# A Basic, Aromatic Zinc-Finger Surface and the Antibody Fv Modelled Against It

## The covered surface

The surface covered by the binder combines positively charged side chains with exposed aromatic rings, carried on strands and on the loops between them. It belongs to a DNA topoisomerase type IA zinc finger domain-containing protein from unclassified Chloroflexota, and the sequence shown may be one domain of that protein. The binder is an antibody Fv, with a heavy chain (HC) and a light chain (LC). Structures and outcomes alike were computed; no change in binding reported here was measured.

Target sequence: MLCPKDGGELVERKTRKGRTFYACSNYPTCDFTSWRKPLPNPCPACGGLLVYGAKQTAQCIKCETKFPLDELPPRDPEKA

Starting Fv: VH: QVQLVQSGAEVKKPGASVKVSCKASGYTFTSYLISWVRQAPGQGLEWMGVIDSDGRTNYAQKLQGRVTMTTDTSTSTAYMELRSLRSDDTAVYYCARTEYPLMDVWGQGTTVTVSS VL: DIQMTQSPSSLSASVGDRVTITCRASEDIGFFLSWYQQKPGKAPKLLIYAADILETGVPSRFSGSGSGTDFTLTISSLQPEDFATYYCQQGKRSPTFGQGTKLEIK

Co-folded model of the target and the binder:
């Protein structure tokens, strides 16, 4: 998945207690992070990054619009 | 034991530069970042920037152009240089070991006084 | 930058009191929130990270809570060594600190 800030790669990282979060591979130069897992699908409304939300939803971090997961297109398997 | 030991206090005139050192021990230096944080007298904490062991940096926007952070992995030492000093740069300067995104071990602080 | 606002700026309390300090972020920072304790003339000390996880060696009377924009540090029974200034810090982006909360003996 692409970092919304610099176009780099979002990578999974672990805290010392094993809690997962996501960060730009160009950290510290790019400071983008997220506790929420990114989706590969762009936001249908604005093209921004979608992340998983509560109760089977996704939310765009740019426009903040929420979408039910079952209303999004399937994930791109080539990029999974 | 994990420890960060900083260089001693500095007194500078406006327009000068200061370079503070931070020597790490008790851990694998290249596995962590080093952040720099300062605190003016009677004020709160101000993040200055961070450096990784490969020399990549992210500086606070307020300080961009005046600050340079470097590391020497052979001596496990981080450095912070602040140029074109002003009286409002008078502060205690801290280095902190950073396990993204936490500053979990701090140096003892280095007092830098800028006065005419 | 993400603004961090602490409340109160200072408070007086007695040994044994329950103390609550709050921290508000200008945007959703999830759980990317840490608390630090600083005594006069000393470096800050990490108390709590990820909003509610105690750093090793921190007494259990300290606890953190919150997510999103509103966070709380609680000291359940204040001890003499807890009189200090407390800072919150967001770690979602380039770090910023709250302005501090000075906790004084009454």
């Amino acid at each position: 998945m692409l970092c919304p800030k610099d176009g780099g790669e979002l990578v999974e990282r672990k805290t010392r207690k094993g809690r997962t979060f996501y960060a730009c591979s160009n950290y510290p130069t790019c400071d983008f992070t997220s506790w929420r897992k990114p989706l590969p699908n762009p936001c249908p409304a604005c093209g921004g990054l979608l992340v998983y939300g509560a109760k089977q939803t996704a939310q765009c971090i740019k426009c903040e619009t929420k979408f039910p997961l079952d209303e999004l297109p399937p994930r791109d398997p080539e990029k999974a | 034991q994990v420890q960060l030991v900083q260089s001693g206090a500095e007194v500078k005139k406006p327009g000068a530069s200061v370079k503070v050192s931070c020597k790490a021990s008790g851990y694998t230096f290249t596995s962590y970042l080093i952040s720099w944080v300062r605190q003016a007298p009677g004020q709160g904490l101000e993040w200055m920037g961070v450096i990784d062991s490969d020399g990549r940096t992210n500086y606070a926007q307020k300080l961009q152009g005046r600050v340079t952070m470097t590391t020497d992995t052979s001596t496990s030492t981080a450095y912070m240089e602040l140029r074109s000093l002003r009286s409002d740069d008078t502060a205690v300067y801290y280095c902190a070991r950073t396990e993204y995104p936490l500053m979990d071990v701090w140096g003892q602080g280095t007092t830098v006084t800028v006065s005419s | 930058d993400i603004q961090m606002t602490q409340s109160p700026s200072s408070l007086s309390a007695s040994v044994g009191d329950r103390v609550t300090i709050t921290c508000r972020a200008s945007e959703d920072i999830g759980f990317f929130l840490s608390w630090y304790q600083q005594k006069p003339g000393k470096a800050p000390k990490l108390l709590i990270y990820a909003a509610d996880i105690l750093e090793t060696g921190v007494p259990s009377r300290f606890s953190g809570s919150g997510s999103g924009t509103d966070f709380t540090l609680t000291i359940s029974s204040l001890q003499p060594e807890d009189f200090a200034t407390y800072y919150c810090q967001q770690g979602k982006r380039s770090p910023t600190f709250g302005q501090g909360t000075k906790l004084e003996i009454k």

Numbering runs sequentially along each chain and follows no antibody scheme. In the starting model, the heavy chain covered target Tyr27 and Pro28 with its first two CDRs, while HC Tyr100 in CDR-H3 lay against target Phe21, Ala23, Tyr27 and Thr33. HC Glu99 and HC Asp104 formed salt bridges with target Arg16. On the light-chain side, LC Phe31 and LC Phe32 met target Trp35, LC Asp52 paired with target Arg19, and LC Glu55 paired with target Arg16. CDR-L3 ran along target Asp31, Phe32 and Thr33. Each step below was made on the template, meaning the best-ranked design at that point.

## CDR-L2 and the basic strand

Step 1 was LC Ile53→Glu, in CDR-L2, and the new design was expected to be a stronger binder, so it became the template. Ile53 had rested its nonpolar side chain on target Lys17. Glu53 kept that contact and added a salt bridge with target Arg19. An acidic side chain probably suited this basic patch better than a neutral one. Elsewhere, LC Arg93 gained a hydrogen bond to target Thr33 and was no longer close to the like-charged target Lys5.

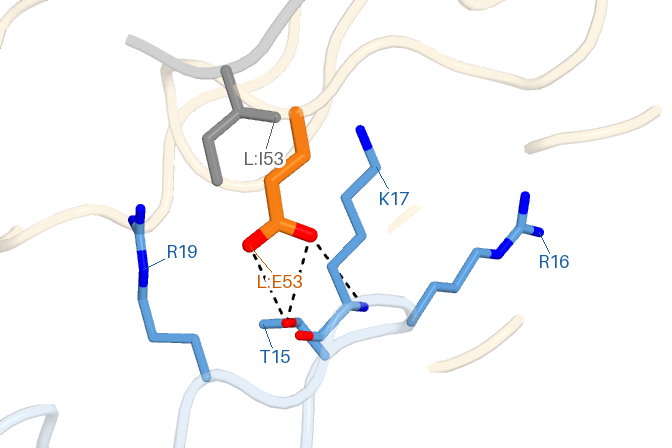
LC Ile53→Glu, with the old side chain in gray, the new one in orange and target Thr15, Arg16, Lys17 and Arg19 in blue. Each close-up shows one of several predicted models, with close polar atoms joined by dashes; a bond that most other predictions lack is treated as absent in the text.

Step 2 combined LC Phe31→Leu / Tyr49→Phe, in CDR-L1 and the adjoining framework. The pair was predicted to be deleterious, and the template was retained. Phe31 had packed against target Arg19 and Trp35, and Tyr49 against target Arg16. The model did not place the variant reliably, so its contacts could not be compared. Loss of an aromatic ring at position 31 may have contributed, but the pair does not show which change did the harm.

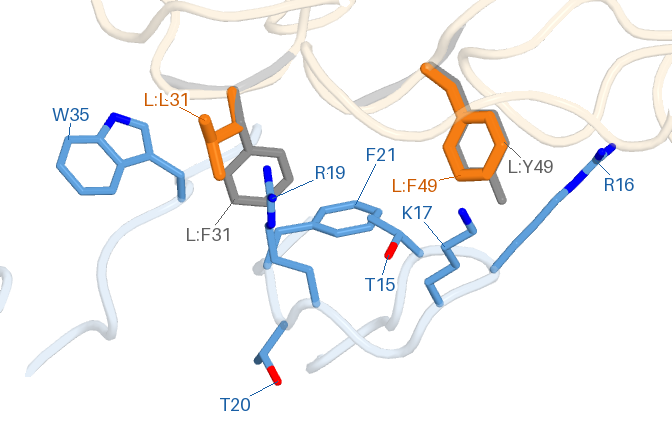
LC Phe31→Leu / Tyr49→Phe, laid onto the earlier design's pose, near target Arg16, Arg19 and Trp35.

## CDR-L3 beside Trp35, and the edge of CDR-L2

Step 3 was LC Lys92→Leu, in CDR-L3. It was expected to help, and Leu92 entered the template. The backbone of Lys92 had made a hydrogen bond to target Thr33, which Leu92 preserved. The new side chain also packed against target Thr33 and Trp35, and LC Asp28 came into contact with Trp35. The likely benefit was a nonpolar side chain beside a large aromatic ring.

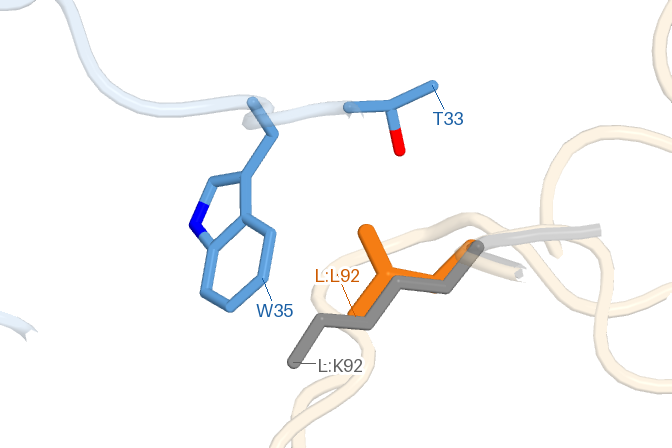
LC Lys92→Leu beside target Thr33 and Trp35.

Step 4, LC Ala50→Ser in CDR-L2, was predicted to be neutral, so Ala50 stayed in the template. The backbone of Ala50 had been hydrogen-bonded to target Arg19. Ser50 made only marginal contact with target Thr15 and Arg19, while LC Tyr49 gained packing on target Lys17. That new contact may have offset the lost hydrogen bond.

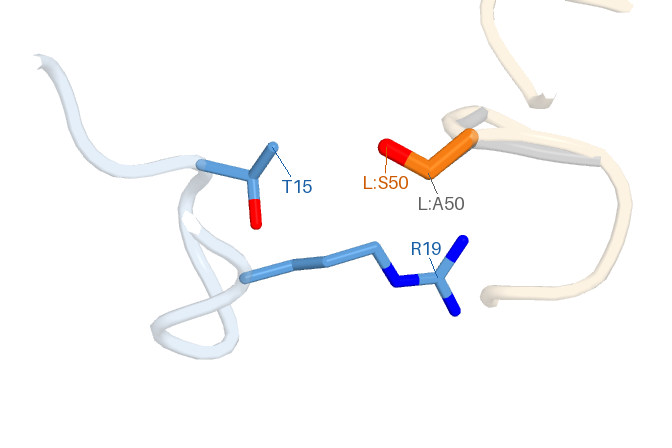
LC Ala50→Ser near target Thr15 and Arg19.

## The heavy-chain loops over Pro28 and Arg16

Step 5 joined HC Asn58→Glu / Glu99→Tyr, one change in CDR-H2 and one in CDR-H3. A large loss was predicted, and the template did not change. The side chain of Asn58 had hydrogen-bonded to the backbone of target Pro28 and packed on that residue; Glu99 had held a salt bridge with target Arg16. No dependable placement was obtained for the variant. Tyrosine cannot replace the negative charge facing Arg16, which is one plausible cause, but the separate effects of the two changes remain unknown.

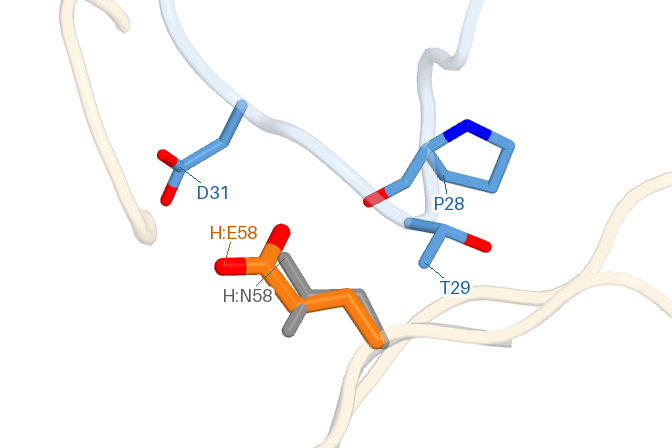
HC Asn58→Glu near target Pro28, Thr29 and Asp31.

## The light-chain loops around Asp31 and Trp35

Step 6 was LC Arg93→Lys, in CDR-L3, and it was expected to give a much weaker binder; Arg93 was retained. Arg93 had packed on target Asp31 and Phe32 and hydrogen-bonded to Thr33, including its backbone. Lys93 had no trustworthy modelled position. Since lysine is also positively charged, charge alone evidently did not satisfy the model here, though the contacts do not explain why the predicted loss was so large.

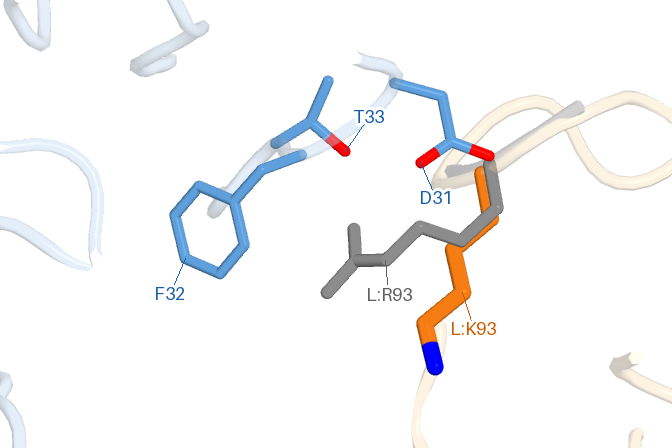
LC Arg93→Lys near target Asp31, Phe32 and Thr33.

Step 7 replaced the smallest residue in CDR-L1, LC Gly30→Ile, and was predicted to be strongly deleterious. The template kept its glycine. Gly30 had made only slight contact with target Trp35, and the isoleucine variant could not be positioned with confidence. The spot may simply have had little room for a branched side chain.

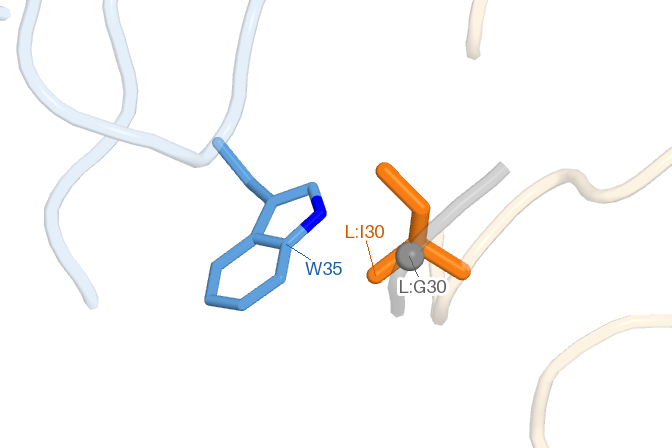
LC Gly30→Ile near target Trp35.

Step 8 returned to CDR-L2 with LC Glu53→Phe. The modelled interaction became weaker, and Glu53 remained in the template. Phe53 still packed on target Lys17, and LC Tyr49 now did so too, but the salt bridge between Glu53 and target Arg19 was gone. The added ring apparently did not make up for the missing negative charge.

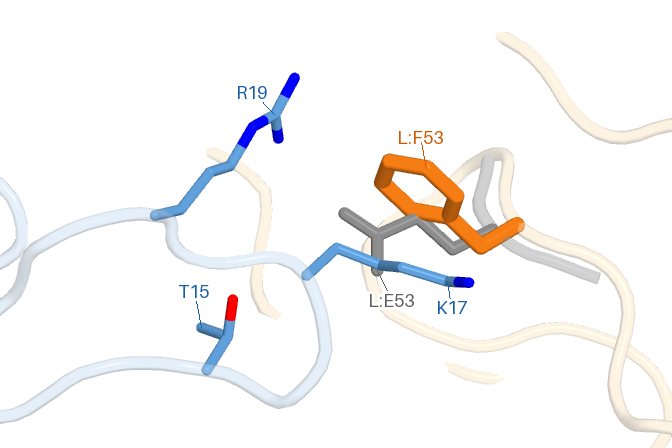
LC Glu53→Phe near target Thr15, Lys17 and Arg19.

## The two chains at Tyr27 and Arg19

Step 9 paired HC Leu33→Ile in CDR-H1 with LC Asp52→Ser in CDR-L2. Together they were predicted to be neutral, and neither was carried forward. Leu33 had packed on target Tyr27 and Pro28; Ile33 kept only Tyr27. Asp52 had formed a salt bridge with target Arg19, where Ser52 made just a glancing contact. HC Asn58 also lost its packing on Pro28, while LC Tyr49 gained packing on target Lys17. That gain looks small against the losses, so the contacts do not fully account for the even result, and one change could have masked the other.

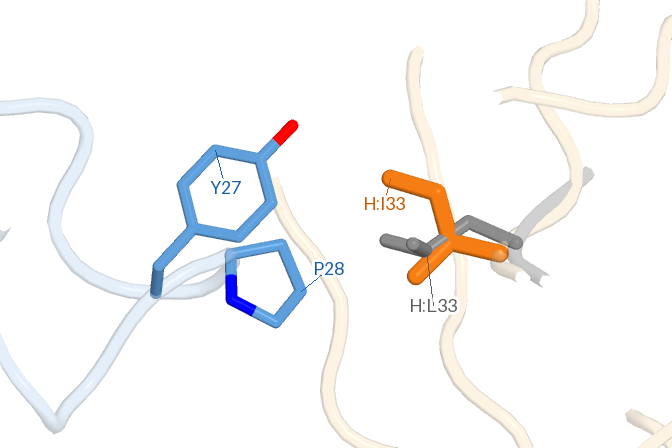
HC Leu33→Ile near target Tyr27 and Pro28.

## CDR-L1 and CDR-L3 along the target loop

Step 10 was LC Phe31→Gly, in CDR-L1. It was expected to hurt, and Phe31 stayed. The phenyl ring had packed on target Thr15, Arg19 and Trp35, whereas Gly31 held no lasting contact with the target. LC Tyr49 picked up packing on target Lys17. Removing a large aromatic side chain probably cost more than that gain returned.

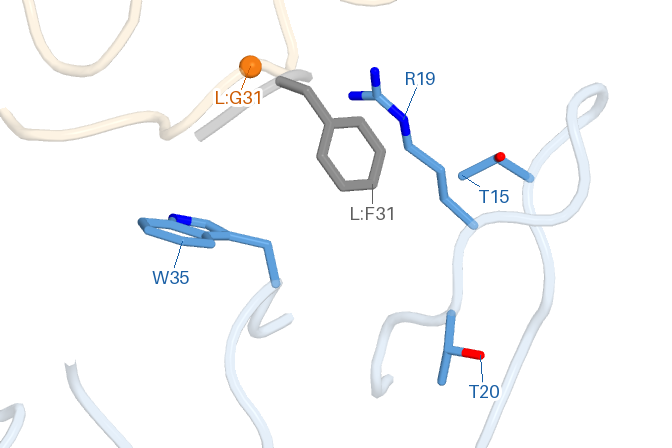
LC Phe31→Gly near target Thr15, Arg19, Thr20 and Trp35.

Step 11, LC Arg93→Ile in CDR-L3, brought another large predicted loss, and the template was unchanged. Arg93 was still packing on target Asp31 and Phe32 and hydrogen-bonding to Thr33. Isoleucine can neither form such side-chain hydrogen bonds nor offer a positive charge to Asp31, which may have mattered. Without a reliable pose for the variant, this remains tentative.

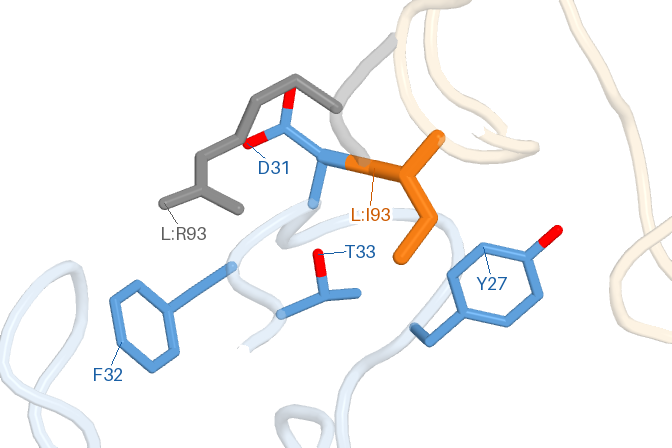
LC Arg93→Ile near target Tyr27, Asp31, Phe32 and Thr33.

Step 12 moved one residue along, with LC Ser94→Leu, and almost no difference in binding was predicted. Ser94 was kept. Both residues made a backbone hydrogen bond to target Asp31; the serine side chain had added another, while leucine packed on Asp31 instead. On the heavy chain, Asn58 exchanged packing on target Pro28 for a hydrogen bond to the backbone of Thr29, and Thr57 lost its backbone hydrogen bond to Thr29. LC Arg93 again came near the like-charged target Lys5. These gains and losses plausibly cancelled.

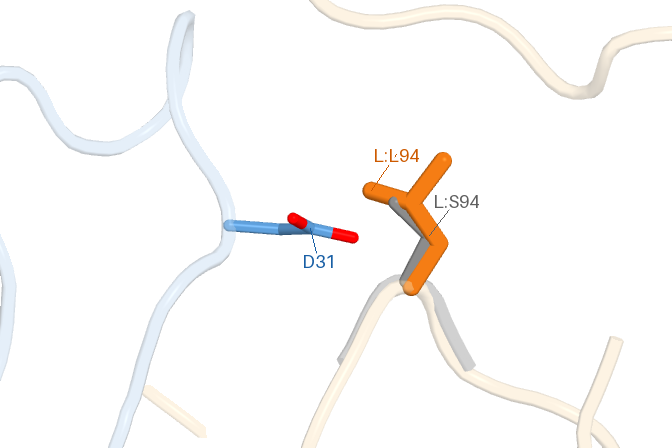
LC Ser94→Leu near target Asp31.

Step 13, LC Gly30→Lys, put a long, charged side chain into CDR-L1 and was expected to be far weaker. The template kept Gly30, with its slight contact to target Trp35. The lysine variant had no dependable pose. As with isoleucine, added bulk may have been the problem.

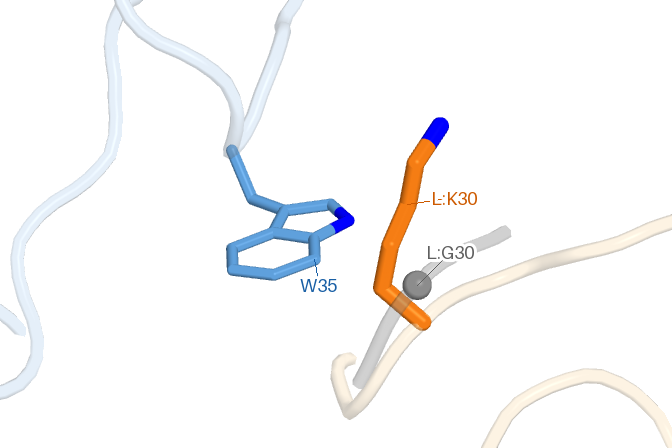
LC Gly30→Lys near target Trp35.

## The tip of CDR-H3 and the Trp35 contact

Step 14 combined HC Pro101→Lys, in CDR-H3, with LC Phe32→Leu, in CDR-L1. A large gain was predicted, and both changes entered the template. Pro101 had made no stable contact. Lys101 formed a backbone hydrogen bond to target Tyr27, packed on Tyr27 and Asp31, and used its side chain to hydrogen-bond to the Asp31 backbone and to Thr33. Leu32 kept the packing on target Thr33 and Trp35 but gave up Phe21. HC Tyr100 gained contact with target Arg13, while parts of CDR-H2 lost contacts with Pro28 and Thr29. A positive side chain near acidic Asp31 is a reasonable source of benefit, but the two changes were never separated.

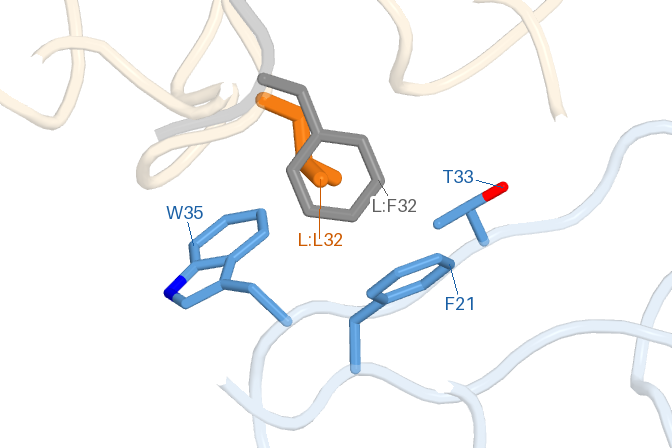
LC Phe32→Leu near target Phe21, Thr33 and Trp35.

Step 15 was LC Gly30→Tyr, in CDR-L1, and it was predicted to be strongly deleterious; glycine stayed in the template. Gly30 still had only slight contact with target Trp35, and Tyr30 could not be placed reliably. An aromatic side chain might have been expected to suit Trp35, but size again seems the likelier obstacle.

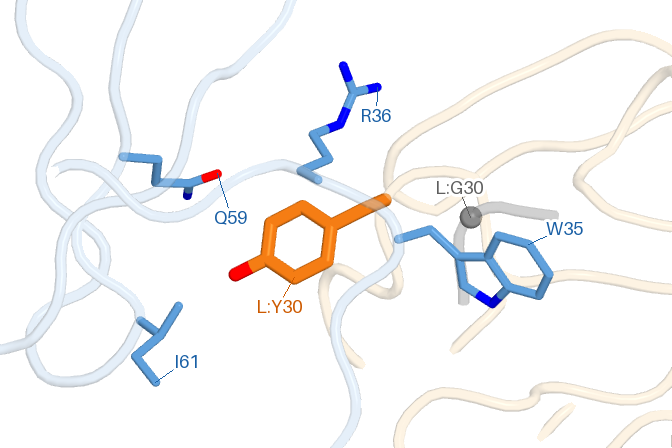
LC Gly30→Tyr near target Trp35, Arg36, Gln59 and Ile61.

Step 16, LC Phe31→Arg, was expected to be a much weaker binder, leaving Phe31 in place. Phe31 had packed on target Arg19 and Trp35. Arg31 instead sat close to Arg19, and the repulsion between like charges probably hurt. The salt bridge between HC Glu99 and target Arg16 also disappeared, as did a hydrogen bond from HC Tyr100 to Thr33.

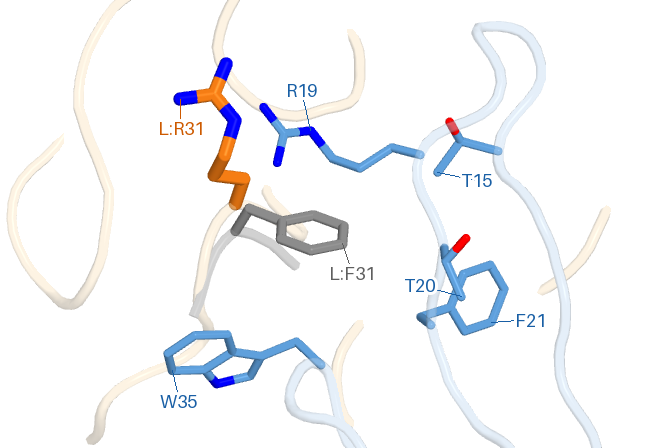
LC Phe31→Arg near target Thr15, Arg19, Thr20, Phe21 and Trp35.

## CDR-H3 opposite Arg16, with CDR-L3 and CDR-H2

Step 17 joined HC Glu99→Asp with LC Arg93→Gly. The pair was predicted to be beneficial and was carried forward. Asp99 preserved the salt bridge with target Arg16 on a shorter side chain. Gly93 gave up the arginine's packing on target Phe32 and its hydrogen bond to the Thr33 backbone, keeping only a faint contact with Asp31. HC Asn58 gained a hydrogen bond to the Thr29 backbone, while LC Leu92 lost its backbone hydrogen bond to Thr33. The contacts do not explain the gain, and neither change can be credited alone.

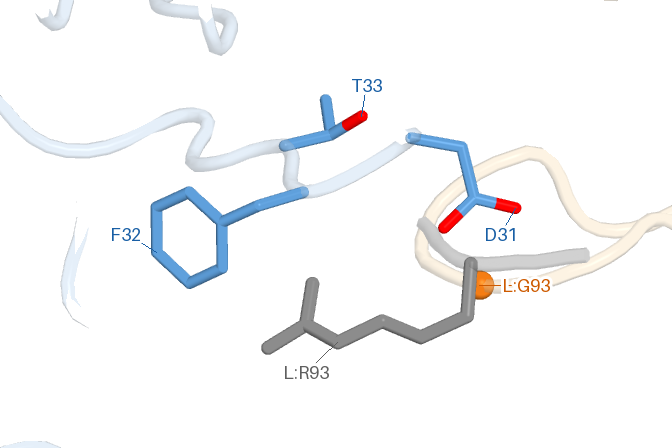
LC Arg93→Gly near target Asp31, Phe32 and Thr33.

Step 18 was HC Thr57→Val, in CDR-H2. It was predicted to be neutral, and Thr57 was retained. Threonine and valine both made only marginal contact with target Pro28 and Thr29, so a similar result is unsurprising, although HC Asn58 lost its hydrogen bond to the Thr29 backbone.

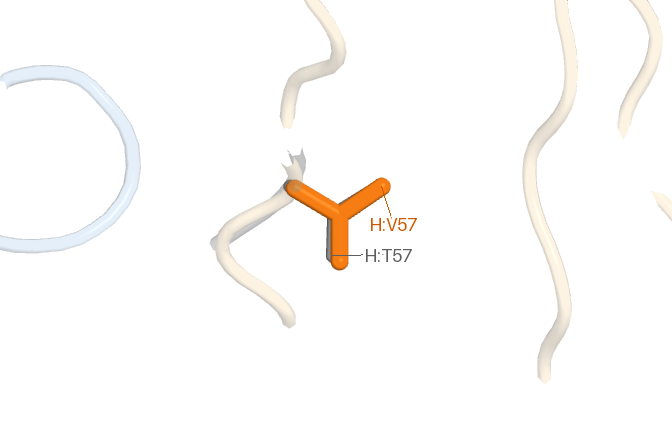
HC Thr57→Val in CDR-H2, with no target residue close enough to be drawn.

## The assembled interface

The best-ranked design was the template from step 17. It carried HC Glu99→Asp / Pro101→Lys and LC Phe32→Leu / Ile53→Glu / Lys92→Leu / Arg93→Gly, and was expected to be a far stronger binder than the starting Fv.

Final Fv: VH: QVQLVQSGAEVKKPGASVKVSCKASGYTFTSYLISWVRQAPGQGLEWMGVIDSDGRTNYAQKLQGRVTMTTDTSTSTAYMELRSLRSDDTAVYYCARTDYKLMDVWGQGTTVTVSS VL: DIQMTQSPSSLSASVGDRVTITCRASEDIGFLLSWYQQKPGKAPKLLIYAADELETGVPSRFSGSGSGTDFTLTISSLQPEDFATYYCQQGLGSPTFGQGTKLEIK

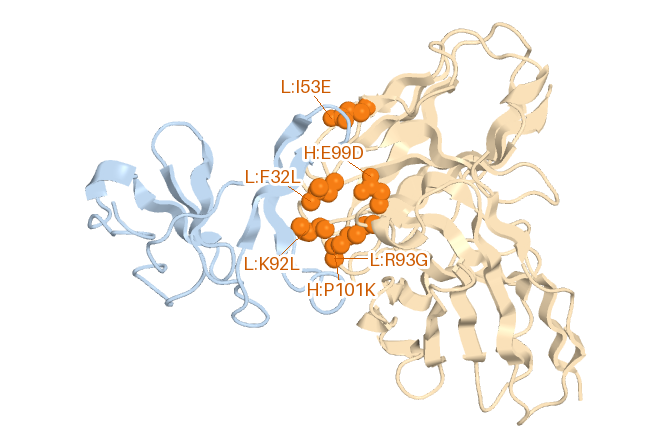
The whole final complex, with the target in pale blue, the binder in pale orange and the side chains that differ from the start as orange spheres.

## What this target wants from a binder

The predictions favored acidic side chains opposite the target's basic residues. At LC 53, near target Lys17 and Arg19, glutamate ranked above both isoleucine and phenylalanine. At HC 99, opposite target Arg16, an acid was present in every favored design, and the one change that removed it came in a poorly ranked pair. HC Asp104 and LC Glu55 also paired with Arg16 in the models, but they were never varied.

Around target Trp35, the predictions favored nonpolar contact. Leucine outranked lysine at LC 92. Phenylalanine was the best residue tried at LC 31: glycine was worse, arginine much worse, and leucine was tested only alongside another change. LC 30 was best left as glycine, since isoleucine, lysine and tyrosine were all predicted to cost a great deal.

Near target Tyr27, Asp31 and Thr33, lysine at HC 101 looked promising, with the reservation that it arrived together with leucine at LC 32. LC 93 calls for more caution. Lysine and isoleucine were much worse than arginine there, yet glycine appeared in a favored pair after the surrounding interface had changed. Serine at LC 50, leucine at LC 94 and valine at HC 57 made little predicted difference.

For this surface, then, the predictions advise against placing positive charge beside Arg19, giving up acids that face Arg16 or Arg19 without testing the loss, and adding bulk at LC 30.